Editing a minibinder against a Chromobacteriaceae periplasmic protein

The binder covered a surface made of one target helix, the strands beside it and an extended stretch farther along the chain, with a largely hydrophobic centre and a polar rim. The target was a periplasmic or secreted protein from Chromobacteriaceae, and the binder was a three-helix design of 77 residues. All structures and binding outcomes here were computed, and none was tested by experiment.

Target sequence: MRKNRIKPMLLCCMLAAAAPLASAADGIQLNLSANAQRDVANDQISATLYVQQSNNQAAVLADRLNKATANGLAIGRGYKDVQLSSGSYSTWPSYDKNGKITGWQGRSEIQLKSKDFAQAAELIGKLQQTMLLEGVQFGVSDEARRKAEQSMIPEAIANLKGQAEVAARALGKNVVNIQQLDIGQQSHGFRPPVMMMKASMAGAEAANVSQPDLQPGQTQLQLQVSGKVELK

Starting binder: GSSSADDADDYRFQIAILALIIMVAKLQRMKQSGDFDPEEFRRRMRMIRDMIIDLIKDGYGDDPAFQELMAGFEKFQ

Backbone model:
């Protein structure tokens, strides 16, 4: 009887020979950043409406302010494409010349936001019968912002890759992959309305002054990406 | 709408009514303060009246936002 030879030691050597592959990939890692920018039309109106009143009694003042803004919010419930919410509320004393409290003043606000300019205009017109309009702002809606930001991601990544390719050529190397990517967003603000007149306001006793040219305008959105790129 | 001309007219009207609302809001704040130049107040009133006339001539007299504005503005006169 002859036993077959078994060589478990040969199997261990084959496993050990496979271990050192990682060190052969000595490339350069680049830390890069790139931007994408997009001008987006302001598709949203925002407005602040308020009541400001005085009373000798703080409790009466608070009740009147609360009732006025509650009435405004109730009117706004009829406008499904307009978002109304409570804004700031404050009260403060009035003083005489001797520092004695003579009464109370207070202000209560409603915030309005809408993509529907027609409904917003109608609601503001109703609210102006009992409230004051502080001002209006045009801005980018959350929906339009998200859509624009999503569309900028491919462009920002393409710009990052373009920079990596330029660096690779200067080093006599090739881009292998993107190893890490961080996607960020820079903040933006609402823009106040701009009114432009064709005729001088200083001489505005003239009866036929042209209608002001109100423009909602655009907001520039910016997206920054950063990453680590492997060159070989 | 069914036409880009109709959409552009609607947009121009929406912007015009918003501009008018802002101008009326300025008058309302001036009147509430109680400390305003009467000549400037009258001048702004005339400008608002002229803009209202133009919107009526352009066929917007029955628009709900315009009617709400007119109701509020007539209280100042």
């Amino acid at each position: 009887m002859r036993k077959n030879r078994i060589k478990p030691m040969l199997l261990c050597c084959m496993l050990a020979a496979a271990a050192p592959l990682a060190s052969a990939a000595d490339g350069i890692q680049l830390n890069l950043s790139a931007n994408a920018q997009r001008d987006v039309a302001n598709d949203q109106i925002s407005a602040t409406l308020y009541v400001q009143q005085s009373n000798n009694q703080a409790a009466v003042l608070a009740d009147r302010l609360n009732k006025a803004t509650a009435n405004g919010l109730a009117i706004g419930r009829g406008y499904k494409d307009v978002q109304l919410s409570s804004g700031s509320y404050s009260t403060w004393p009035s003083y005489d010349k001797n520092g004695k409290i003579t009464g109370w003043q207070g202000r209560s606000e409603i915030q309005l936001k809408s993509k529907d300019f027609a409904q917003a205009a109608e609601l503001i017109g109703k609210l102006q019968q009992t409230m004051l309009l502080e001002g209006v702002q045009f801005g980018v809606s959350d929906e339009a912002r998200r859509k624009a930001e999503q569309s900028m991601i491919p462009e920002a990544i393409a710009n990052l890759k373009g920079q990596a390719e330029v660096a690779a050529r200067a080093l006599g190397k090739n881009v292998v992959n993107i190893q890490q990517l961080d996607i960020g967003q820079q903040s933006h603000g609402f823009r106040p309305p701009v009114m432009m007149m064709k005729a001088s306001m200083a001489g505005a006793e003239a009866a036929n002054v042209s209608q002001p040219d109100l423009q909602p305008g655009q907001t520039q959105l910016q997206l920054q990406v950063s990453g680590k790129v492997e060159l070989k | 709408g069914s036409s880009s001309a109709d959409d552009a007219d609607d947009y121009r009207f929406q912007i015009a009514i918003l501009a008018l609302i802002i101008m009326v809001a300025k008058l309302q704040r001036m009147k509430q303060s109680g400390d305003f130049d009467p000549e400037e107040f009258r001048r702004r009133m005339r400008m608002i009246r002229d803009m209202i006339i133009d919107l009526i001539k352009d066929g917007y007299g029955d628009d709900p936002a315009f009617q709400e504005l007119m109701a509020g503005f007539e209280k100042f006169q």

The binder's first helix supplied most of the interface. Its Y11, Q14, I15, L18, A19 and I22 covered a patch including target F117, A121, V136, L214 and P216, while binder I21, Q28 and R29 made hydrogen bonds to target Q128 and L133. The second helix met the target around Q211, and the third lay against the target helix from E122 to Q129.

With F76L, predicted affinity increased over the starting design. Neither side chain at this third-helix position made a steady target contact, so the contacts did not explain the gain; leucine may have suited the binder's own packing. F76L was carried forward.

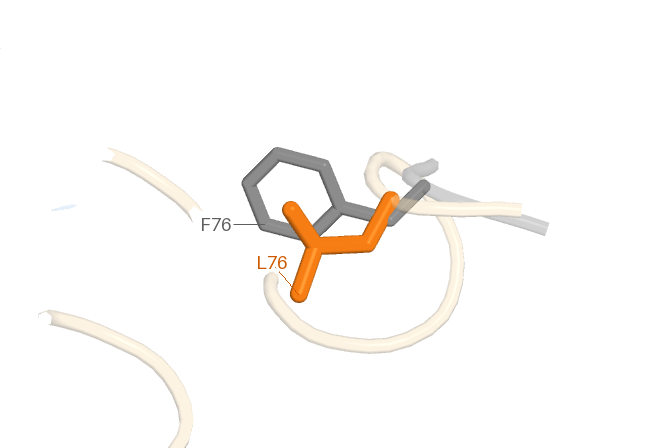
F76L, with the old side chain gray and the new one orange; target residues, blue in close-ups, are too distant to appear here. Dashes in these pictures mark polar contacts in a single prediction; the discussion ignores those that don't recur across predictions.

Incorporating I21M+Q32E was predicted to reduce affinity sharply from the best design so far. In the first helix, I21 had touched target A121 and made a backbone hydrogen bond to target Q128, while Q32 had rested on target L132. The variant could not be placed reliably, and the longer methionine and the added negative charge could not be judged separately.

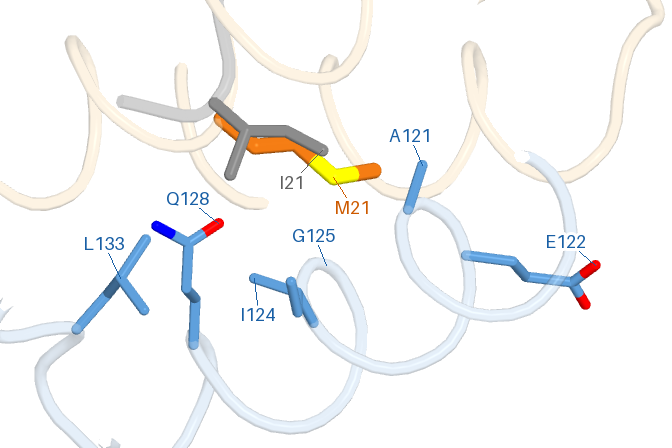
I21M laid onto the earlier design's pose, near target A121, I124, Q128 and L133.

E68I likely made the binder much looser than the best design so far. This third-helix glutamate had lain against target G125 and K126, and with isoleucine no dependable binding mode emerged. A branched hydrocarbon may have been a poor substitute for a flexible acid beside a lysine.

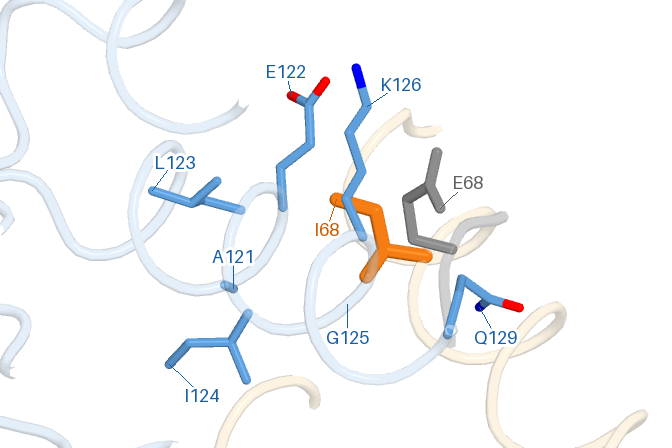
E68I superimposed on the earlier design's pose, with target E122, G125, K126 and Q129.

The R29L+E68Y variant bound far worse in the prediction, and its placement was uncertain. Leucine could not reproduce a side-chain hydrogen bond from first-helix R29 to the backbone of target L133, and tyrosine brought a bulky ring to the position facing target G125. Either could have been responsible.

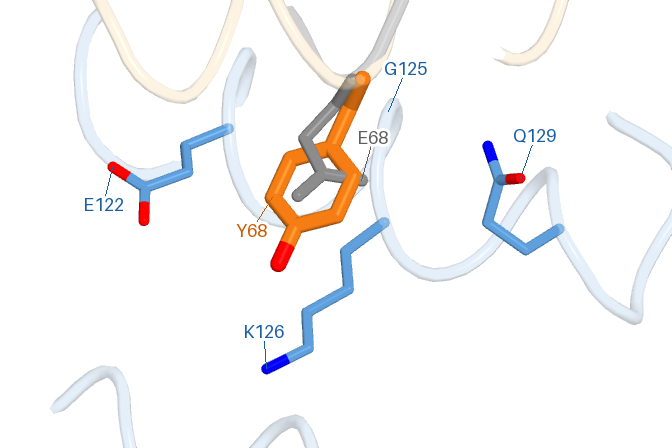
E68Y beside target E122, G125, K126 and Q129.

Following Q14N+E68R, predicted affinity fell far below that of the best design so far. One edit shortened a first-helix side chain that had touched target F117 and A118, and the other put a positive charge where glutamate had met target K126. Repulsion was plausible, but with paired edits and no trustworthy complex it remained a guess.

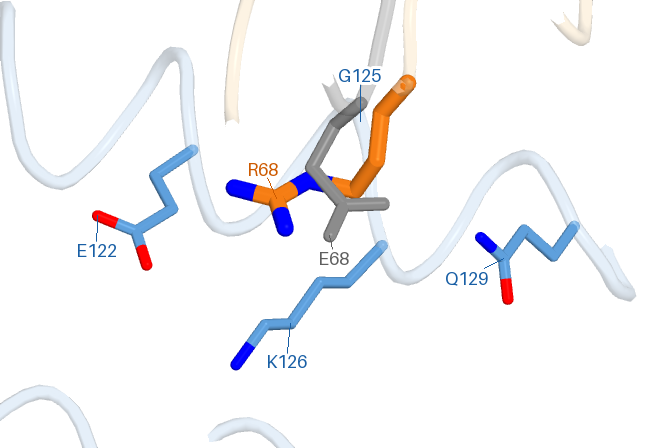
E68R with target E122, G125, K126 and Q129.

Introducing I21L+E68I was expected to cut affinity greatly. The pair altered binder residues facing target A121, G125 and K126, and left the docking unresolved. Since E68I had done similar damage alone, the result said little about I21L.

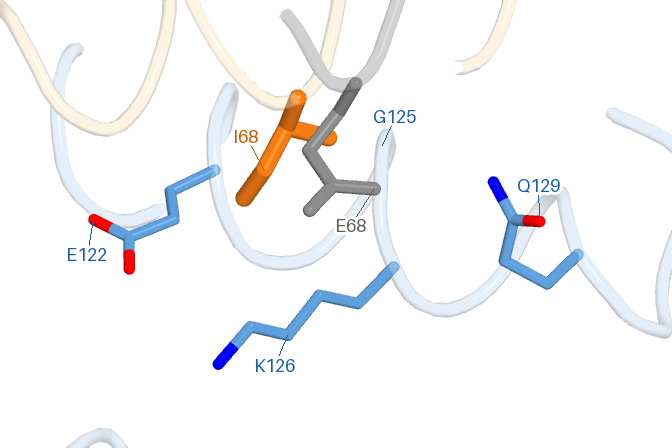
E68I near target E122, G125, K126 and Q129.

D35N likely left the binder much looser than the best design so far. This loop position had no lasting target contact as either acid or amide, yet the binder shifted, separating its L18 from target F138 and its M51 from target P212. Removing the charge apparently acted indirectly.

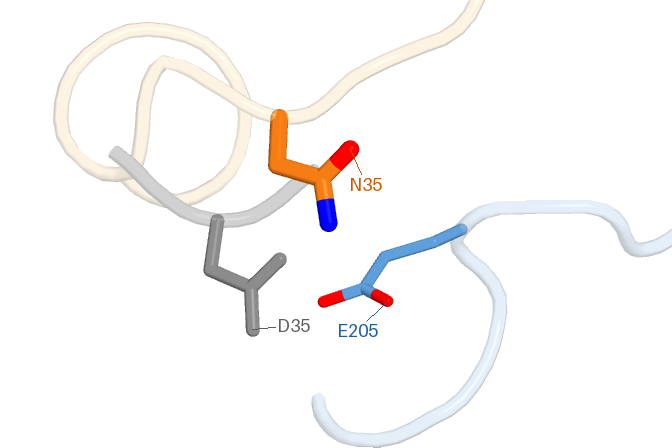
D35N and target E205.

For A71E, the modelled interface bound far worse. The third-helix alanine had only grazed target Q129, and the variant had no convincing position on the target. There may have been little room for a longer, charged side chain, although so light a contact was weak evidence.

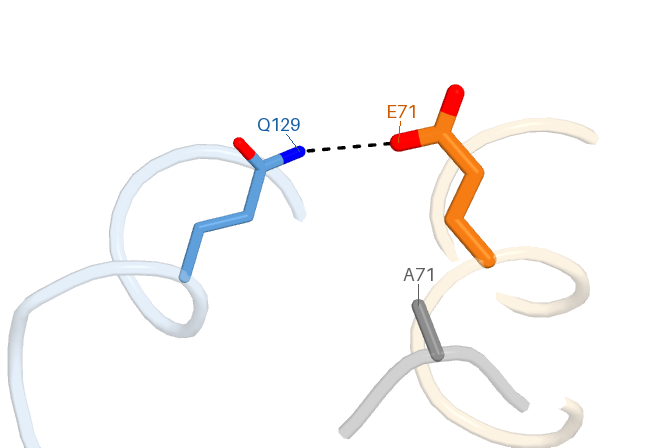
A71E beside target Q129.

Predicted affinity dropped steeply after A19N. The first-helix alanine had sat against target L214; asparagine kept that contact and added a hydrogen bond to the same residue's backbone. Binder I21 and E68 also gained contacts with target G125 and E122, respectively. However, binder L18 lost target F117, and binder M23 and M51 both lost target P212. Accommodating the polar group seemed to cost more in hydrophobic packing than the hydrogen bond returned.

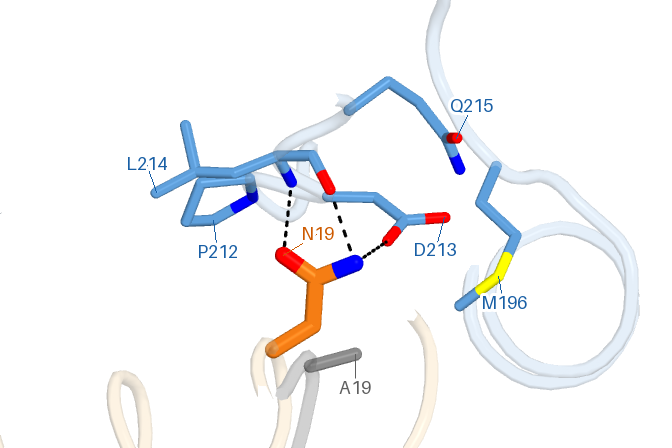
A19N among target M196, P212, D213, L214 and Q215.

Incorporating R44M was predicted to weaken binding greatly. The second-helix arginine had merely brushed target A202, and the methionine variant gave no reliable complex. The contacts did not account for a loss this large.

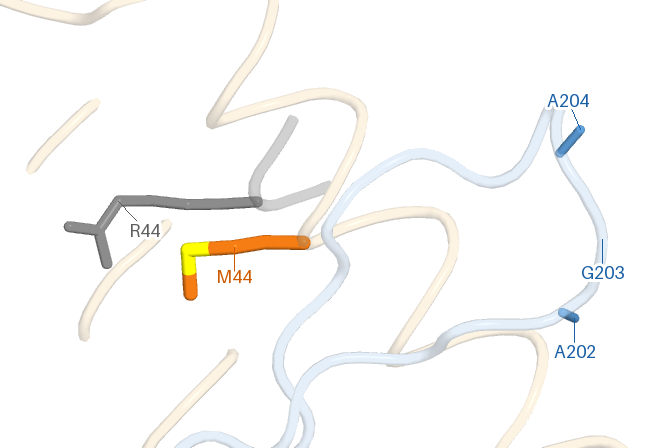
R44M near target A202, G203 and A204.

With E68Q, the binder was likely far looser than the best design so far. Glutamine kept nearly the shape that had fitted against target G125 and K126, yet the binding mode became uncertain. Since isoleucine also fared badly here, as did pairs containing tyrosine or arginine, the negative charge probably mattered.

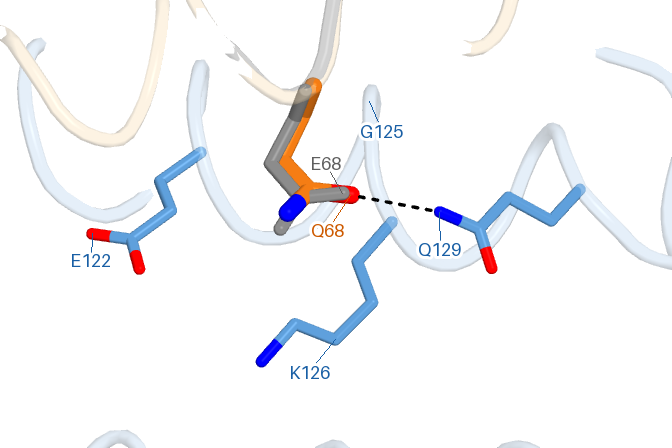
E68Q alongside target E122, G125, K126 and Q129.

The Y11L interface was computed to bind much worse. In the best design so far, this first-helix tyrosine spanned target F117 and P216, whereas leucine reached only F117. Binder L18 also lost target F117, and binder M51 lost target Q211, suggesting that the broad ring helped seat the whole binder.

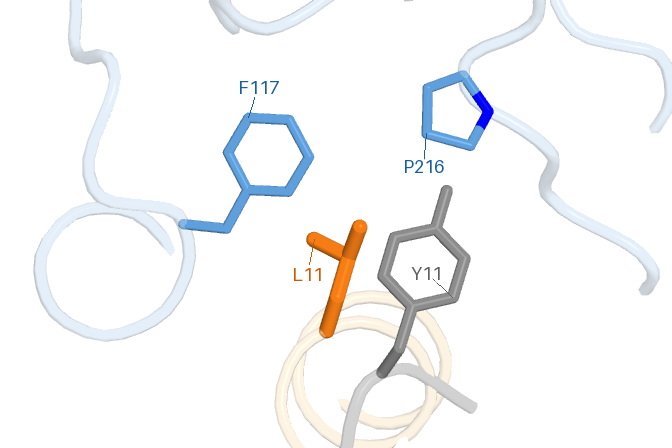
Y11L with target F117 and P216.

After R12L, predicted affinity decreased sharply. This first-helix arginine had held no steady contact with the target, and the variant could not be positioned with confidence. The cause was unclear, though the binder's own charge balance or folding may have suffered.

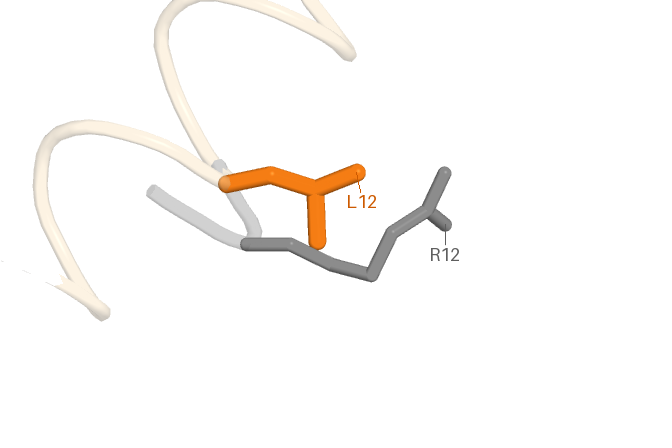
R12L, with no target residue near enough to be drawn.

Introducing A19P was expected to reduce affinity severely. It replaced the alanine against target L214, and no credible complex resulted. Proline lacks the backbone amide hydrogen that a helix needs, so it probably distorted the main binding helix.

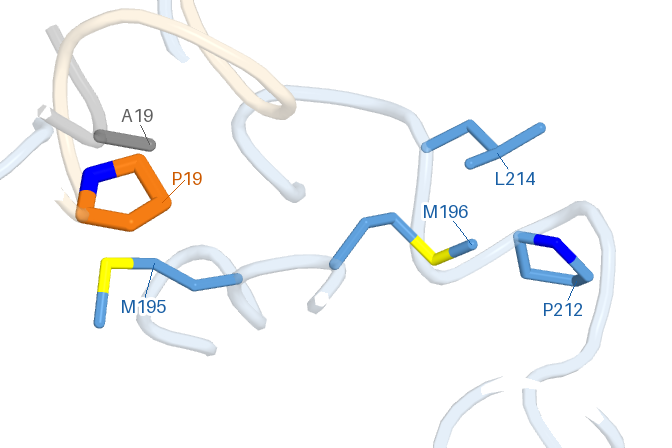
A19P near target M195, M196, P212 and L214.

R29I likely gave a much looser binder than the best design so far. The isoleucine side chain could not donate arginine's hydrogen bond to the backbone of target L133, and the docking was uncertain. This single edit supported the idea, left open by R29L+E68Y, that the position needed a long polar donor.

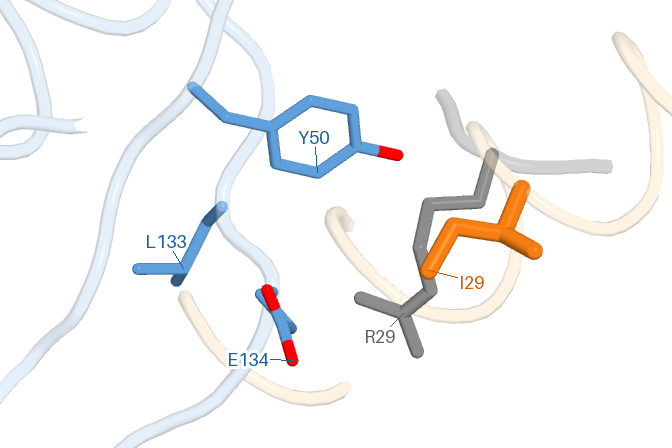
R29I with target Y50, L133 and E134.

The D54E variant bound about the same in the prediction. Neither acid at this second-helix position touched the target steadily. Binder M23 and M47 picked up contacts with target M195 and M197, respectively, without evident benefit, and the edit was not kept.

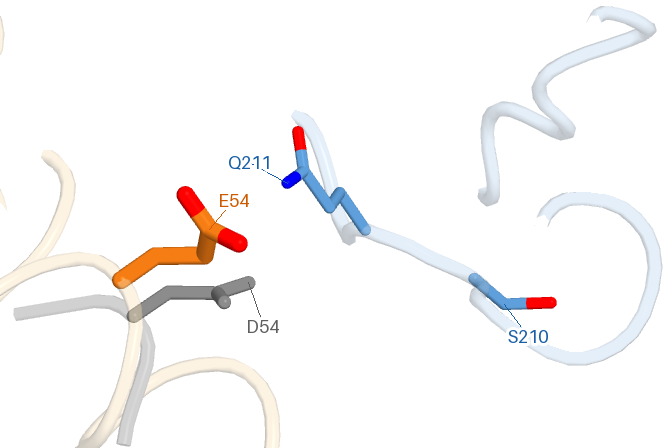
D54E near target S210 and Q211.

Following I21L+M51R, predicted affinity rose above that of the best design so far. Binder L21 retained the contact with target A121 and the backbone hydrogen bond to target Q128, and also reached target I124. In the second helix, R51 gave up methionine's packing against target Q211 and P212 and sat near target K198, a like charge. Elsewhere, binder Q28 gained a hydrogen bond to the backbone of target Q128 and binder M47 met target Q211, while binder M23 lost target P212. Better leucine packing was a tempting explanation, but neither edit was tested alone. Both were kept.

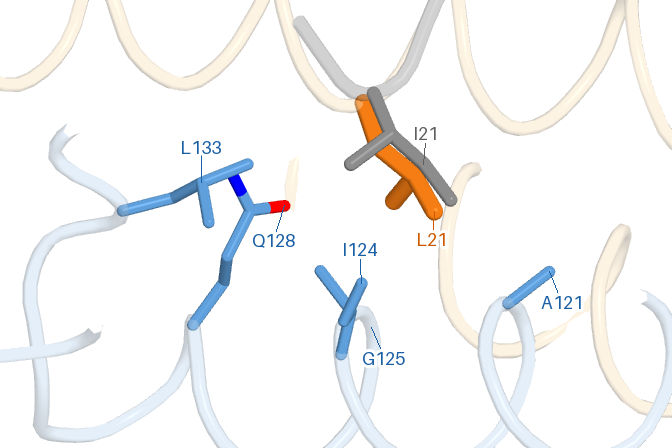
I21L among target A121, I124, G125, Q128 and L133.

Adding A25V to that design was predicted to lower affinity greatly. The first-helix alanine had fitted against target L133, and with valine the complex was poorly defined. Valine is bulkier and less comfortable in a helix, and either property could have spoiled a close fit.

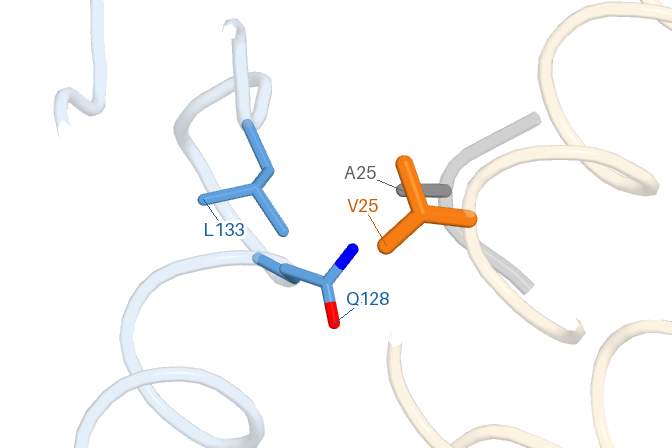
A25V beside target Q128 and L133.

The best design overall carried I21L+M51R+F76L. Its interface was modelled with confidence, and it was predicted to bind far better than the start.

Final binder: GSSSADDADDYRFQIAILALLIMVAKLQRMKQSGDFDPEEFRRRMRMIRDRIIDLIKDGYGDDPAFQELMAGFEKLQ

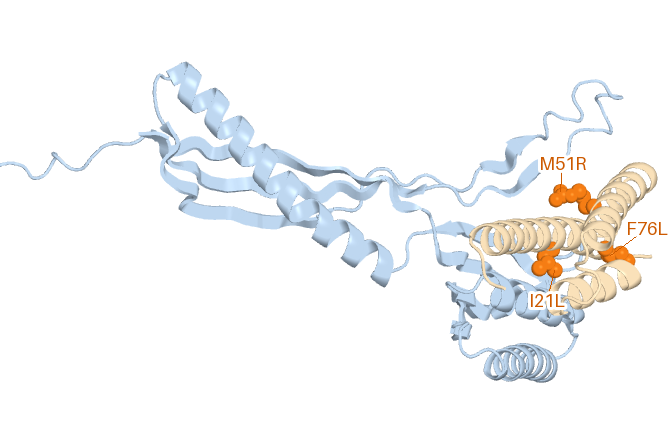
The final complex, with the target pale blue, the binder pale orange and side chains that differ from the start as orange spheres.

The predictions favored a binder that laid a hydrophobic helical face across target F117, A121, I124, V136 and L214. That meant an aromatic ring at binder position 11, aliphatic side chains at 15, 18, 21 and 22, and small alanines at 19 and 25, against target L214 and L133. Binder positions 15, 18 and 22 were never edited, so their case rested on contacts alone. At the rim, the models favored binder R29 reaching the backbone of target L133 and binder E68 beside target G125 and K126. Binder L21 and R51 were supported only as a pair, and L76 helped without a steady contact.

The predictions argued against enlarging those alanines, putting proline in the first helix, trading the tyrosine for leucine, or replacing binder R29 or E68. They also disfavored the edits that removed charge from binder R12, D35 and R44 or added it at A71, although those positions had little or no contact with the target.